# Reshaping a minibinder for an HU family protein

The target is an HU family DNA-binding protein from Candidatus Accumulibacter.

Target sequence: MNTPELIAIVAQMTEQPRESVEDCVRTALAVIAGALSDHEVVKLAGLGRMQVRQVGVERLVRLAPHLPERYIAPHAVHFRPNRRLRAEIDFRAGEA

Starting binder sequence: MPTKEELEEAAEFFAALSEAAIKRFIKEIKNNDTKDEEKIEELKKFLSDYTTILTSMKKALEKS

Here is the predicted structure of the unmutated complex.
Amino acid sequence: MNTPELIAIVAQMTEQPRESVEDCVRTALAVIAGALSDHEVVKLAGLGRMQVRQVGVERLVRLAPHLPERYIAPHAVHFRPNRRLRAEIDFRAGEA
Amino acid sequence: MPTKEELEEAAEFFAALSEAAIKRFIKEIKNNDTKDEEKIEELKKFLSDYTTILTSMKKALEKS
């Protein structure tokens, strides 16, 4: 399920204007992206938590000839499912 | 037409996103010395929309 699909389903089930639902969803995502950009942990109730982790070594980089060198380290967003979600995933796979 | 299961999944995901955003808003207002009426107004608008949508989702699930 992607963002447009989520917006469509929520708008349909609530009979709310798609624009209002879209604004709400996109605002929440922007706020979450901001928190992650600040290296804050984001907990998603019923799903798990997201956190930013350094995944590579710091490297000296010049982005353009006229700019000074600066140290840059690569980061990634890491998602850890909560225990309930992991157990449910395993259980449903066993029922297939 | 979405199934009841699809409606429930969408509602759960929407609630999780919204709760995370609300917690971040509150943290920013408390921890940031921003006496910025703009940030408070953003939170108020978000809460109004969220409450309306959530109430309607609950009603839709009860009819399914």

All structures and binding effects described here are predicted by computation, and none has been measured.

## The binder's two helices

What happens with L7->N, early in the binder's first helix?

This candidate is less likely to bind, by the model. A hydrophobic side chain becomes a polar amide, but neither the candidate nor the starting design can be placed reliably on the target, so contacts cannot explain the result.

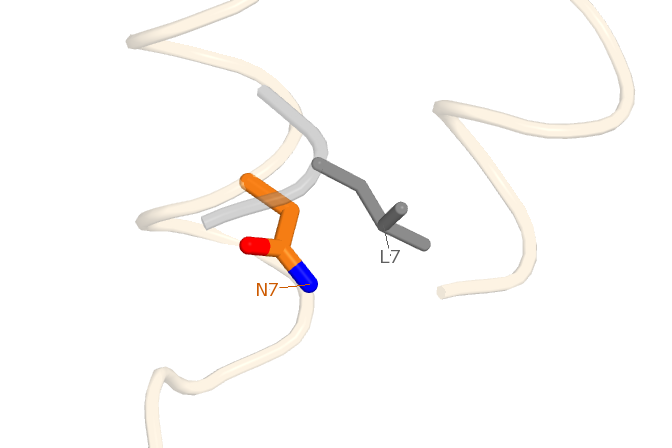
L7->N, with the old side chain in gray and the new in orange; target residues, blue in other close-ups, are too distant to draw. These views use one predicted model apiece and draw its polar contacts as dashes; the text goes by what most predictions agree on, which may be fewer bonds.

What does L17->W do in the middle of that helix?

It is predicted to destabilize the complex. Tryptophan is much bulkier than leucine, but the binder's placement is uncertain with either, so no particular clash can be blamed.

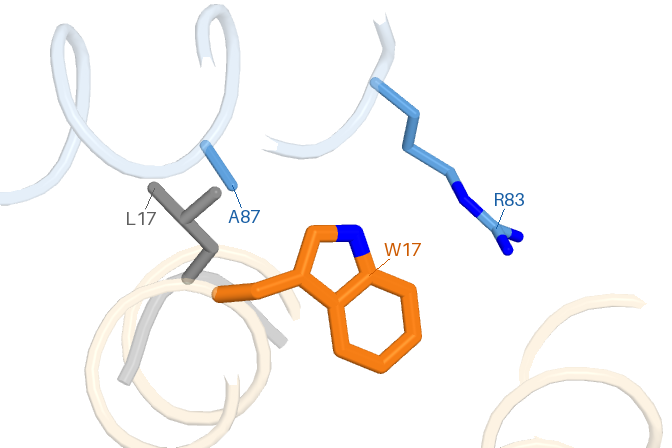
L17->W, shown with target R83 and A87.

How does A16->F, one position earlier, fare?

The modelled interaction gets weaker. An aromatic ring offers more hydrophobic surface than a methyl group, yet the binder still has no dependable position on the target.

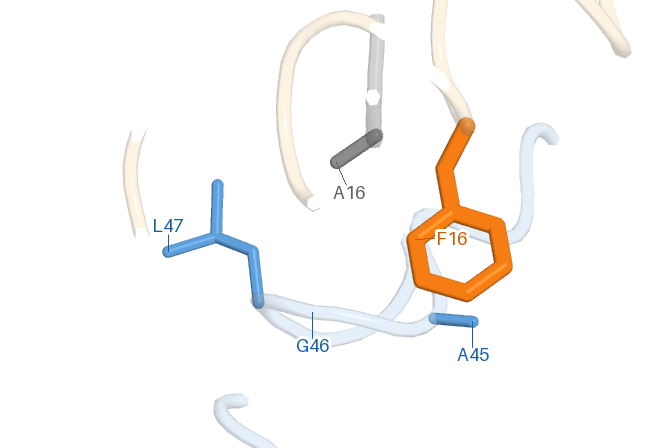
A16->F beside target A45, G46 and L47.

What about I53->D, on the second helix?

This is expected to be a weaker binder. Aspartate is costly to bury where isoleucine would sit comfortably, though without a trustworthy structure that is only a possible reason.

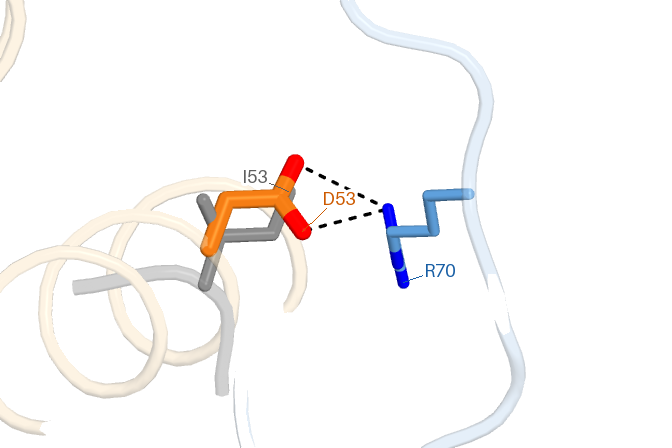
I53->D, shown with target R70.

And A10->D, which puts an acid on the first helix?

Binding becomes less likely, by the model. A small nonpolar residue gives way to a charged one, and again there are no reliable contacts to interpret.

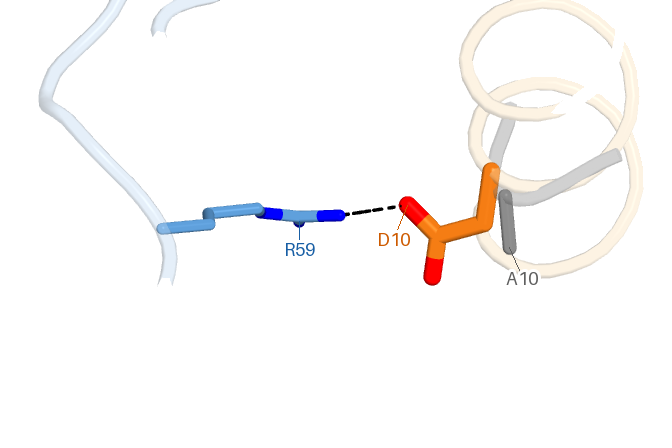
A10->D, shown with target R59.

What comes of combining R24->W on the first helix with T52->Q and A60->L on the second?

Together they are predicted to destabilize the complex. They add bulk and remove a positive charge, but the placement stays uncertain and their effects cannot be separated. The starting design remains the running best.

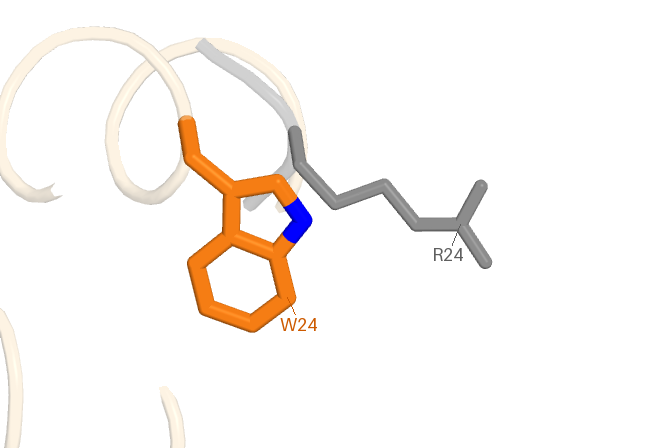
R24->W, with no target residue near enough to draw.

## The middle of the interface and the patch around target M13

What does L17->I, a swap between isomers on the first helix, do?

The modelled interaction gets much stronger, and this candidate becomes the running best. The binder now takes a well-defined position, with its I17 against target A28, L29 and I32. Isoleucine branches closer to the backbone than leucine, which may suit this hydrophobic patch. Since tryptophan does worse than leucine here, shape seems to matter more than added surface.

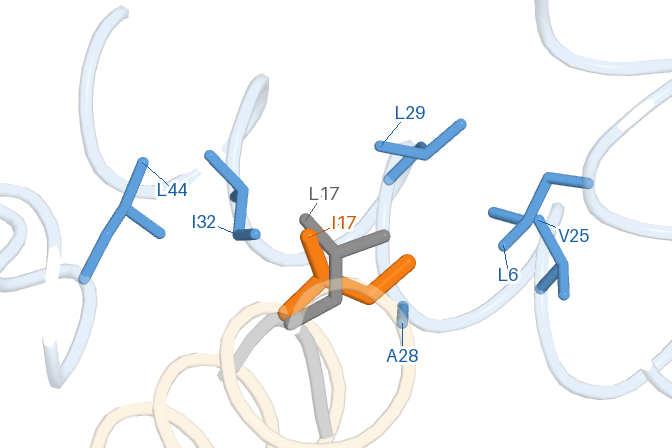
L17->I among target L6, V25, A28, L29, I32 and L44.

How does the second helix respond to M57->W?

The candidate is far less likely to bind, by the model, and is set aside. Binder M57 rests on target V10, M13 and T14, whereas tryptophan leaves the whole binder without a reliable placement. Its broad, rigid rings probably cannot fit where a flexible methionine does.

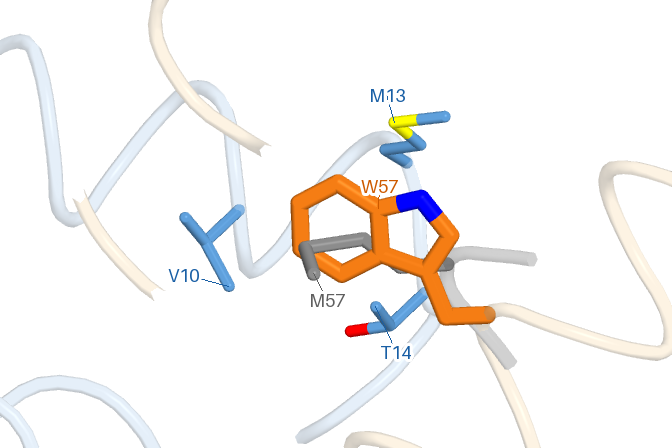
M57->W beside target V10, M13 and T14.

What follows from L7->M, near the start of the first helix?

It is predicted to stabilize the complex greatly, and joins L17->I in the running best. Both leucine and methionine touch target M13, and binder F14 actually loses contact with target V10, so the contacts do not explain the gain. An unbranched, nonpolar chain may simply settle more comfortably against target M13.

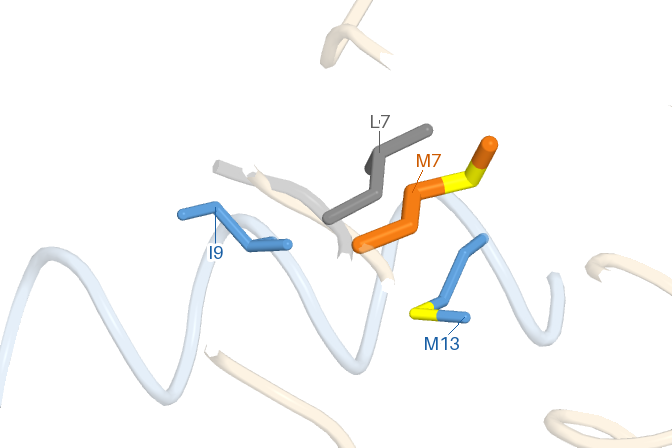
L7->M near target I9 and M13.

## The edges of the interface and the hydrophobic face between them

Does E19->T, further along the first helix, change anything?

Yes, it gives what is expected to be a weaker binder, so glutamate stays. Binder E19 only grazes target A45, and threonine makes no lasting contact. So small a loss may not be the whole explanation: threonine also favors helices less than glutamate does.

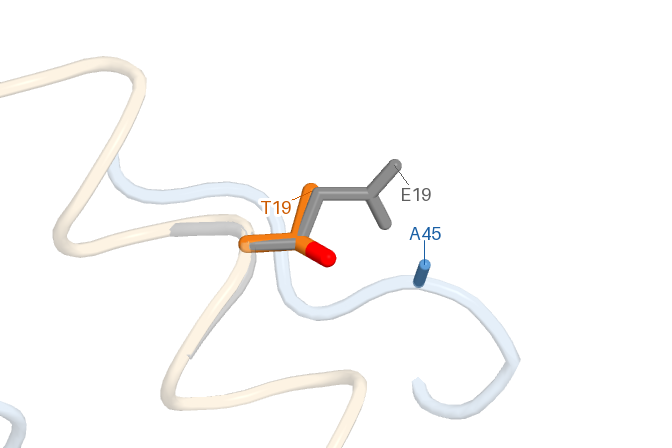
E19->T near target A45.

What happens with M57->Q on the second helix?

The modelled interaction gets much weaker. Methionine's fit against target V10, M13 and T14 gives way to an uncertain placement of the binder. Glutamine is similar in length but polar. Taken with the tryptophan result, this suggests that the position needs a side chain both slender and hydrophobic.

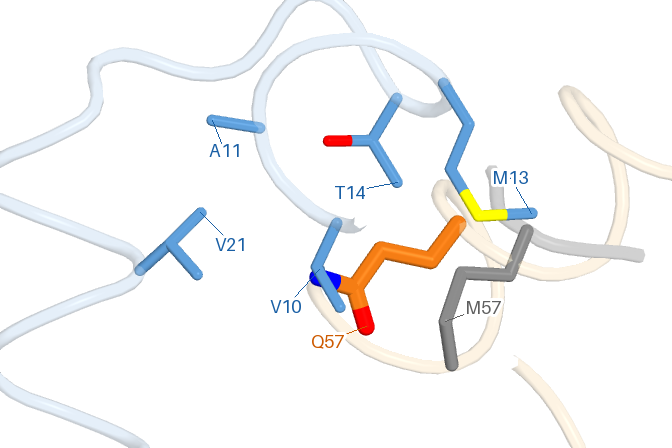
M57->Q with target V10, A11, M13, T14 and V21.

How do F14->A and R24->H on the first helix fare alongside Y50->A on the second?

They make binding far less likely, by the model. In the running best, binder F14 lies on target C24 and V25, while binder Y50 just brushes C24. Binder R24 lies along target V31 and A35 and forms salt bridges with D38 and E40. The candidate has no dependable placement. Lost aromatic packing and a shorter, mostly neutral histidine could both contribute, but neither is isolated.

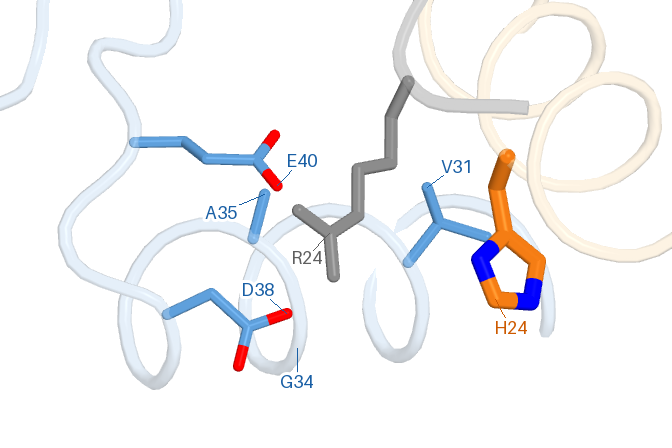
R24->H with target V31, G34, A35, D38 and E40.

What is the effect of E9->K, A10->M and K27->E, all on the first helix?

The combination is predicted to destabilize the complex severely. Binder position 9 loses its faint contact with target M1. At binder position 27, a salt bridge to target E40 disappears as lysine becomes an acid. Binder M10 reaches target M1 and L6 besides the I9 that alanine touches, but binder P2 leaves target Q12. The broken charge pair is a plausible cause, as is crowding by methionine.

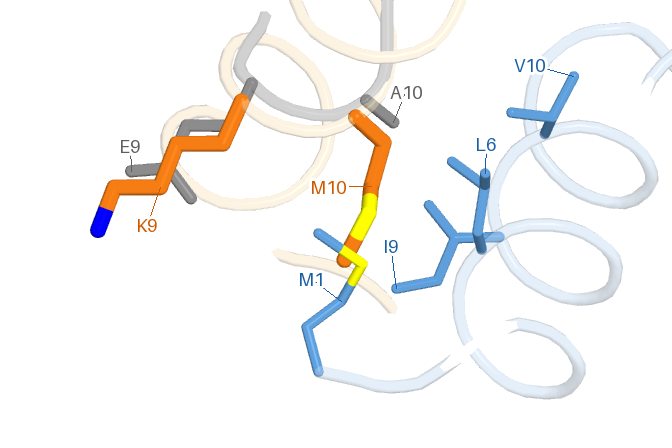
A10->M and E9->K near target M1, L6, I9 and V10.

What about E12->L and F25->M on the first helix, with D49->N on the second?

This candidate is expected to be a stronger binder, and all three mutations enter the running best. Binder E12 has no lasting contact, whereas leucine meets target G46 and L47. Binder M25 keeps the contact that phenylalanine makes with target V31. Binder D49 only skims target C24, while asparagine rests on target S20 and hydrogen-bonds to its backbone.

Elsewhere, binder F14 regains target V10, binder I17 reaches target V25, and binder S56 hydrogen-bonds to target Q16. Wider hydrophobic coverage and new hydrogen bonds probably help, though no single mutation can take the credit.

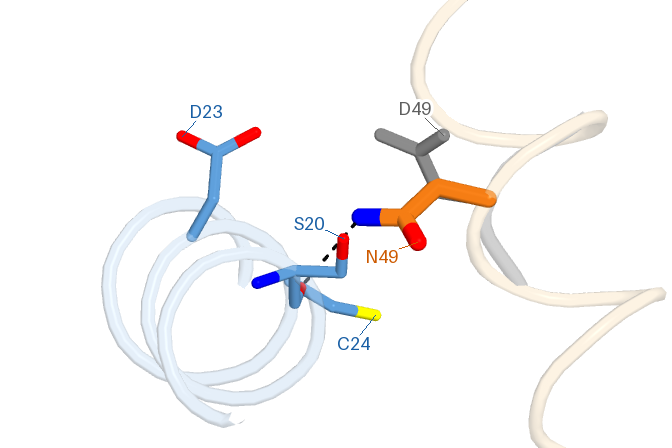
D49->N beside target S20, D23 and C24.

## The face that meets the target's helices

How does the first helix take L12->M, I17->Q and A21->F?

The modelled interaction becomes far weaker. Beforehand, binder L12 covers target G46 and L47, binder I17 nestles among target V25, A28, L29 and I32, and binder A21 sits against target A28 and V31. Afterwards, the binder cannot be placed reliably. An amide in a hydrophobic patch and a ring in an alanine's space are both suspects, but their shares are unknown.

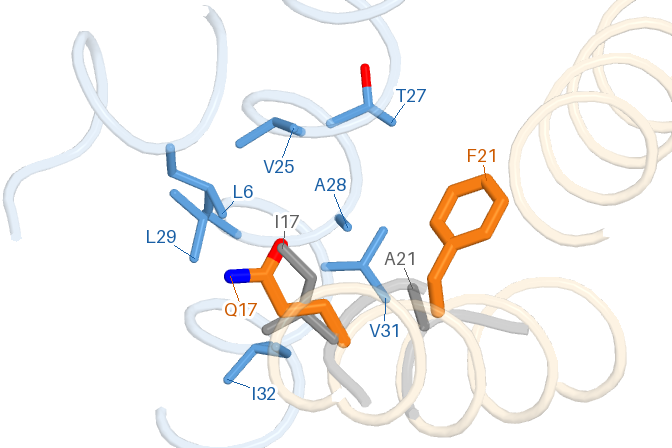
I17->Q and A21->F with target residues including V25, A28, L29, V31 and I32.

What does A60->E do near the end of the second helix?

Predicted binding is about the same, and the running best keeps alanine. Either side chain touches target M13. Binder S56 trades its hydrogen bond with target Q16 for one to the backbone of target T14, and binder K27 stops packing against target E40. Glutamate may be tolerated because its charged tip can stay in water.

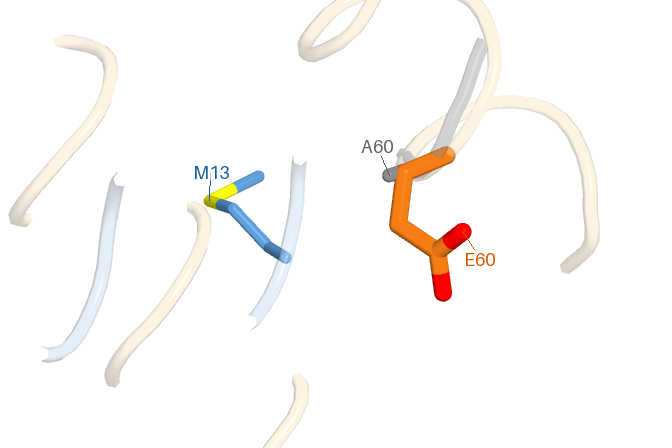
A60->E beside target M13.

And F14->L, on the first helix?

The modelled interaction is essentially unchanged, so phenylalanine stays. Leucine keeps the contacts with target V10 and V25 but gives up C24. Packing is also lost between binder F13 and target M1, and between binder K27 and target E40. A sizeable hydrophobic side chain apparently suffices here, even without a ring.

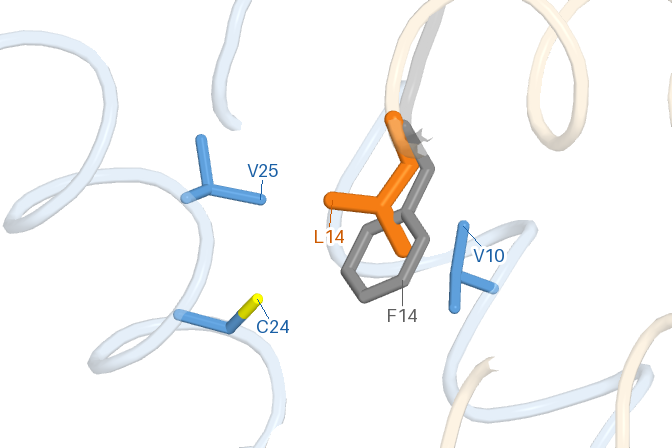
F14->L with target V10, C24 and V25.

What results from A10->L, F13->Y and R24->Y along the same helix?

This is expected to be a much weaker binder, and it is not kept. Binder A10 sits against target I9, whereas leucine only grazes target M1, L6 and I9. Binder F13 touches target M1, L6 and L47, while tyrosine retains just L47. Binder Y24 lies on target V31, G34, A35 and E40 and hydrogen-bonds to D38, but arginine's salt bridges are gone.

Salt bridges appear from binder E9 to target R92 and binder K45 to target D23, and binder A16 meets target A45. Meanwhile, binder F14 loses target V10 and V25, and binder P2 loses target Q12. The new contacts seem unable to repay the disturbed packing and lost charge pairing, though no one mutation can be blamed.

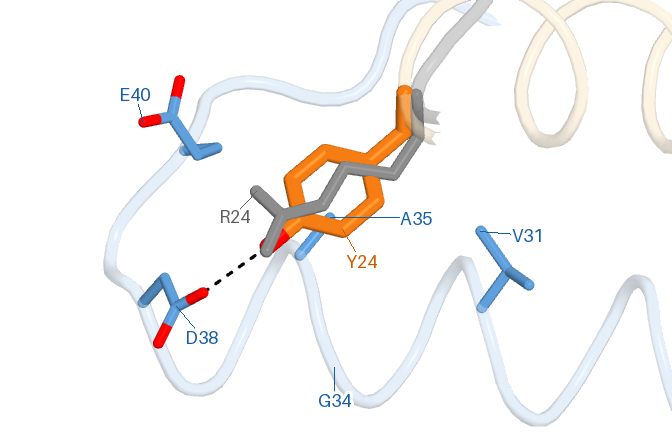
R24->Y with target V31, G34, A35, D38 and E40.

## The whole interface

The best design overall carries L7->M, E12->L, L17->I, F25->M and D49->N. By the model, it is far more likely to bind than the starting design, and its interface is predicted with confidence.

Final binder sequence: MPTKEEMEEAALFFAAISEAAIKRMIKEIKNNDTKDEEKIEELKKFLSNYTTILTSMKKALEKS

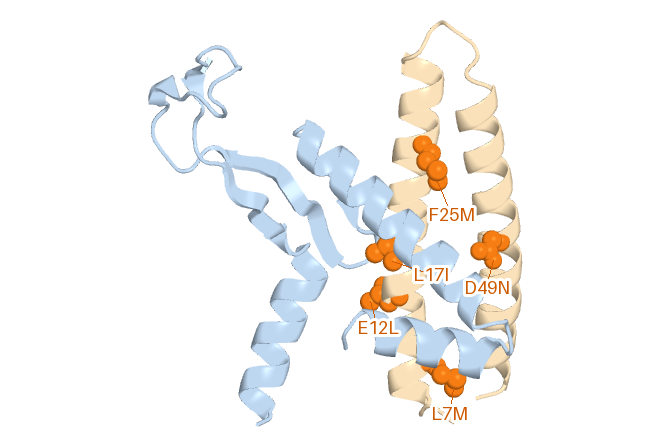
The final complex, with the target in pale blue, the binder in pale orange and the side chains that differ from the start as orange spheres.

What does this target want from a binder?

The predictions favor a closely fitted hydrophobic face. The clearest evidence is for isoleucine at binder position 17, facing target V25, A28, L29 and I32, and for methionines at binder positions 7 and 57, both against target M13. Binder position 14 accepts phenylalanine or leucine. Binder F13 and the small A10 and A21 also line this face, though the case for keeping them rests mostly on combined mutations.

Around that face, the favored design pairs binder R24 with target D38 and E40, and binder K27 with target E40, suggesting a need for long, positive side chains there. Binder L12, M25 and N49 are favored as a group, while position 60 tolerates alanine or glutamate.

The predictions argue against tryptophan at binder positions 17 and 57, phenylalanine at 16, threonine at 19, and polar or charged replacements at 7, 10, 53 and 57, although several of these results come from designs with uncertain placement. Every candidate that removes the positive charge at binder position 24 or 27 also fares worse, always alongside other mutations. Overall, the predictions favor matching the shape of the target's hydrophobic surface over adding bulk, while keeping positive charge beside its acidic edge.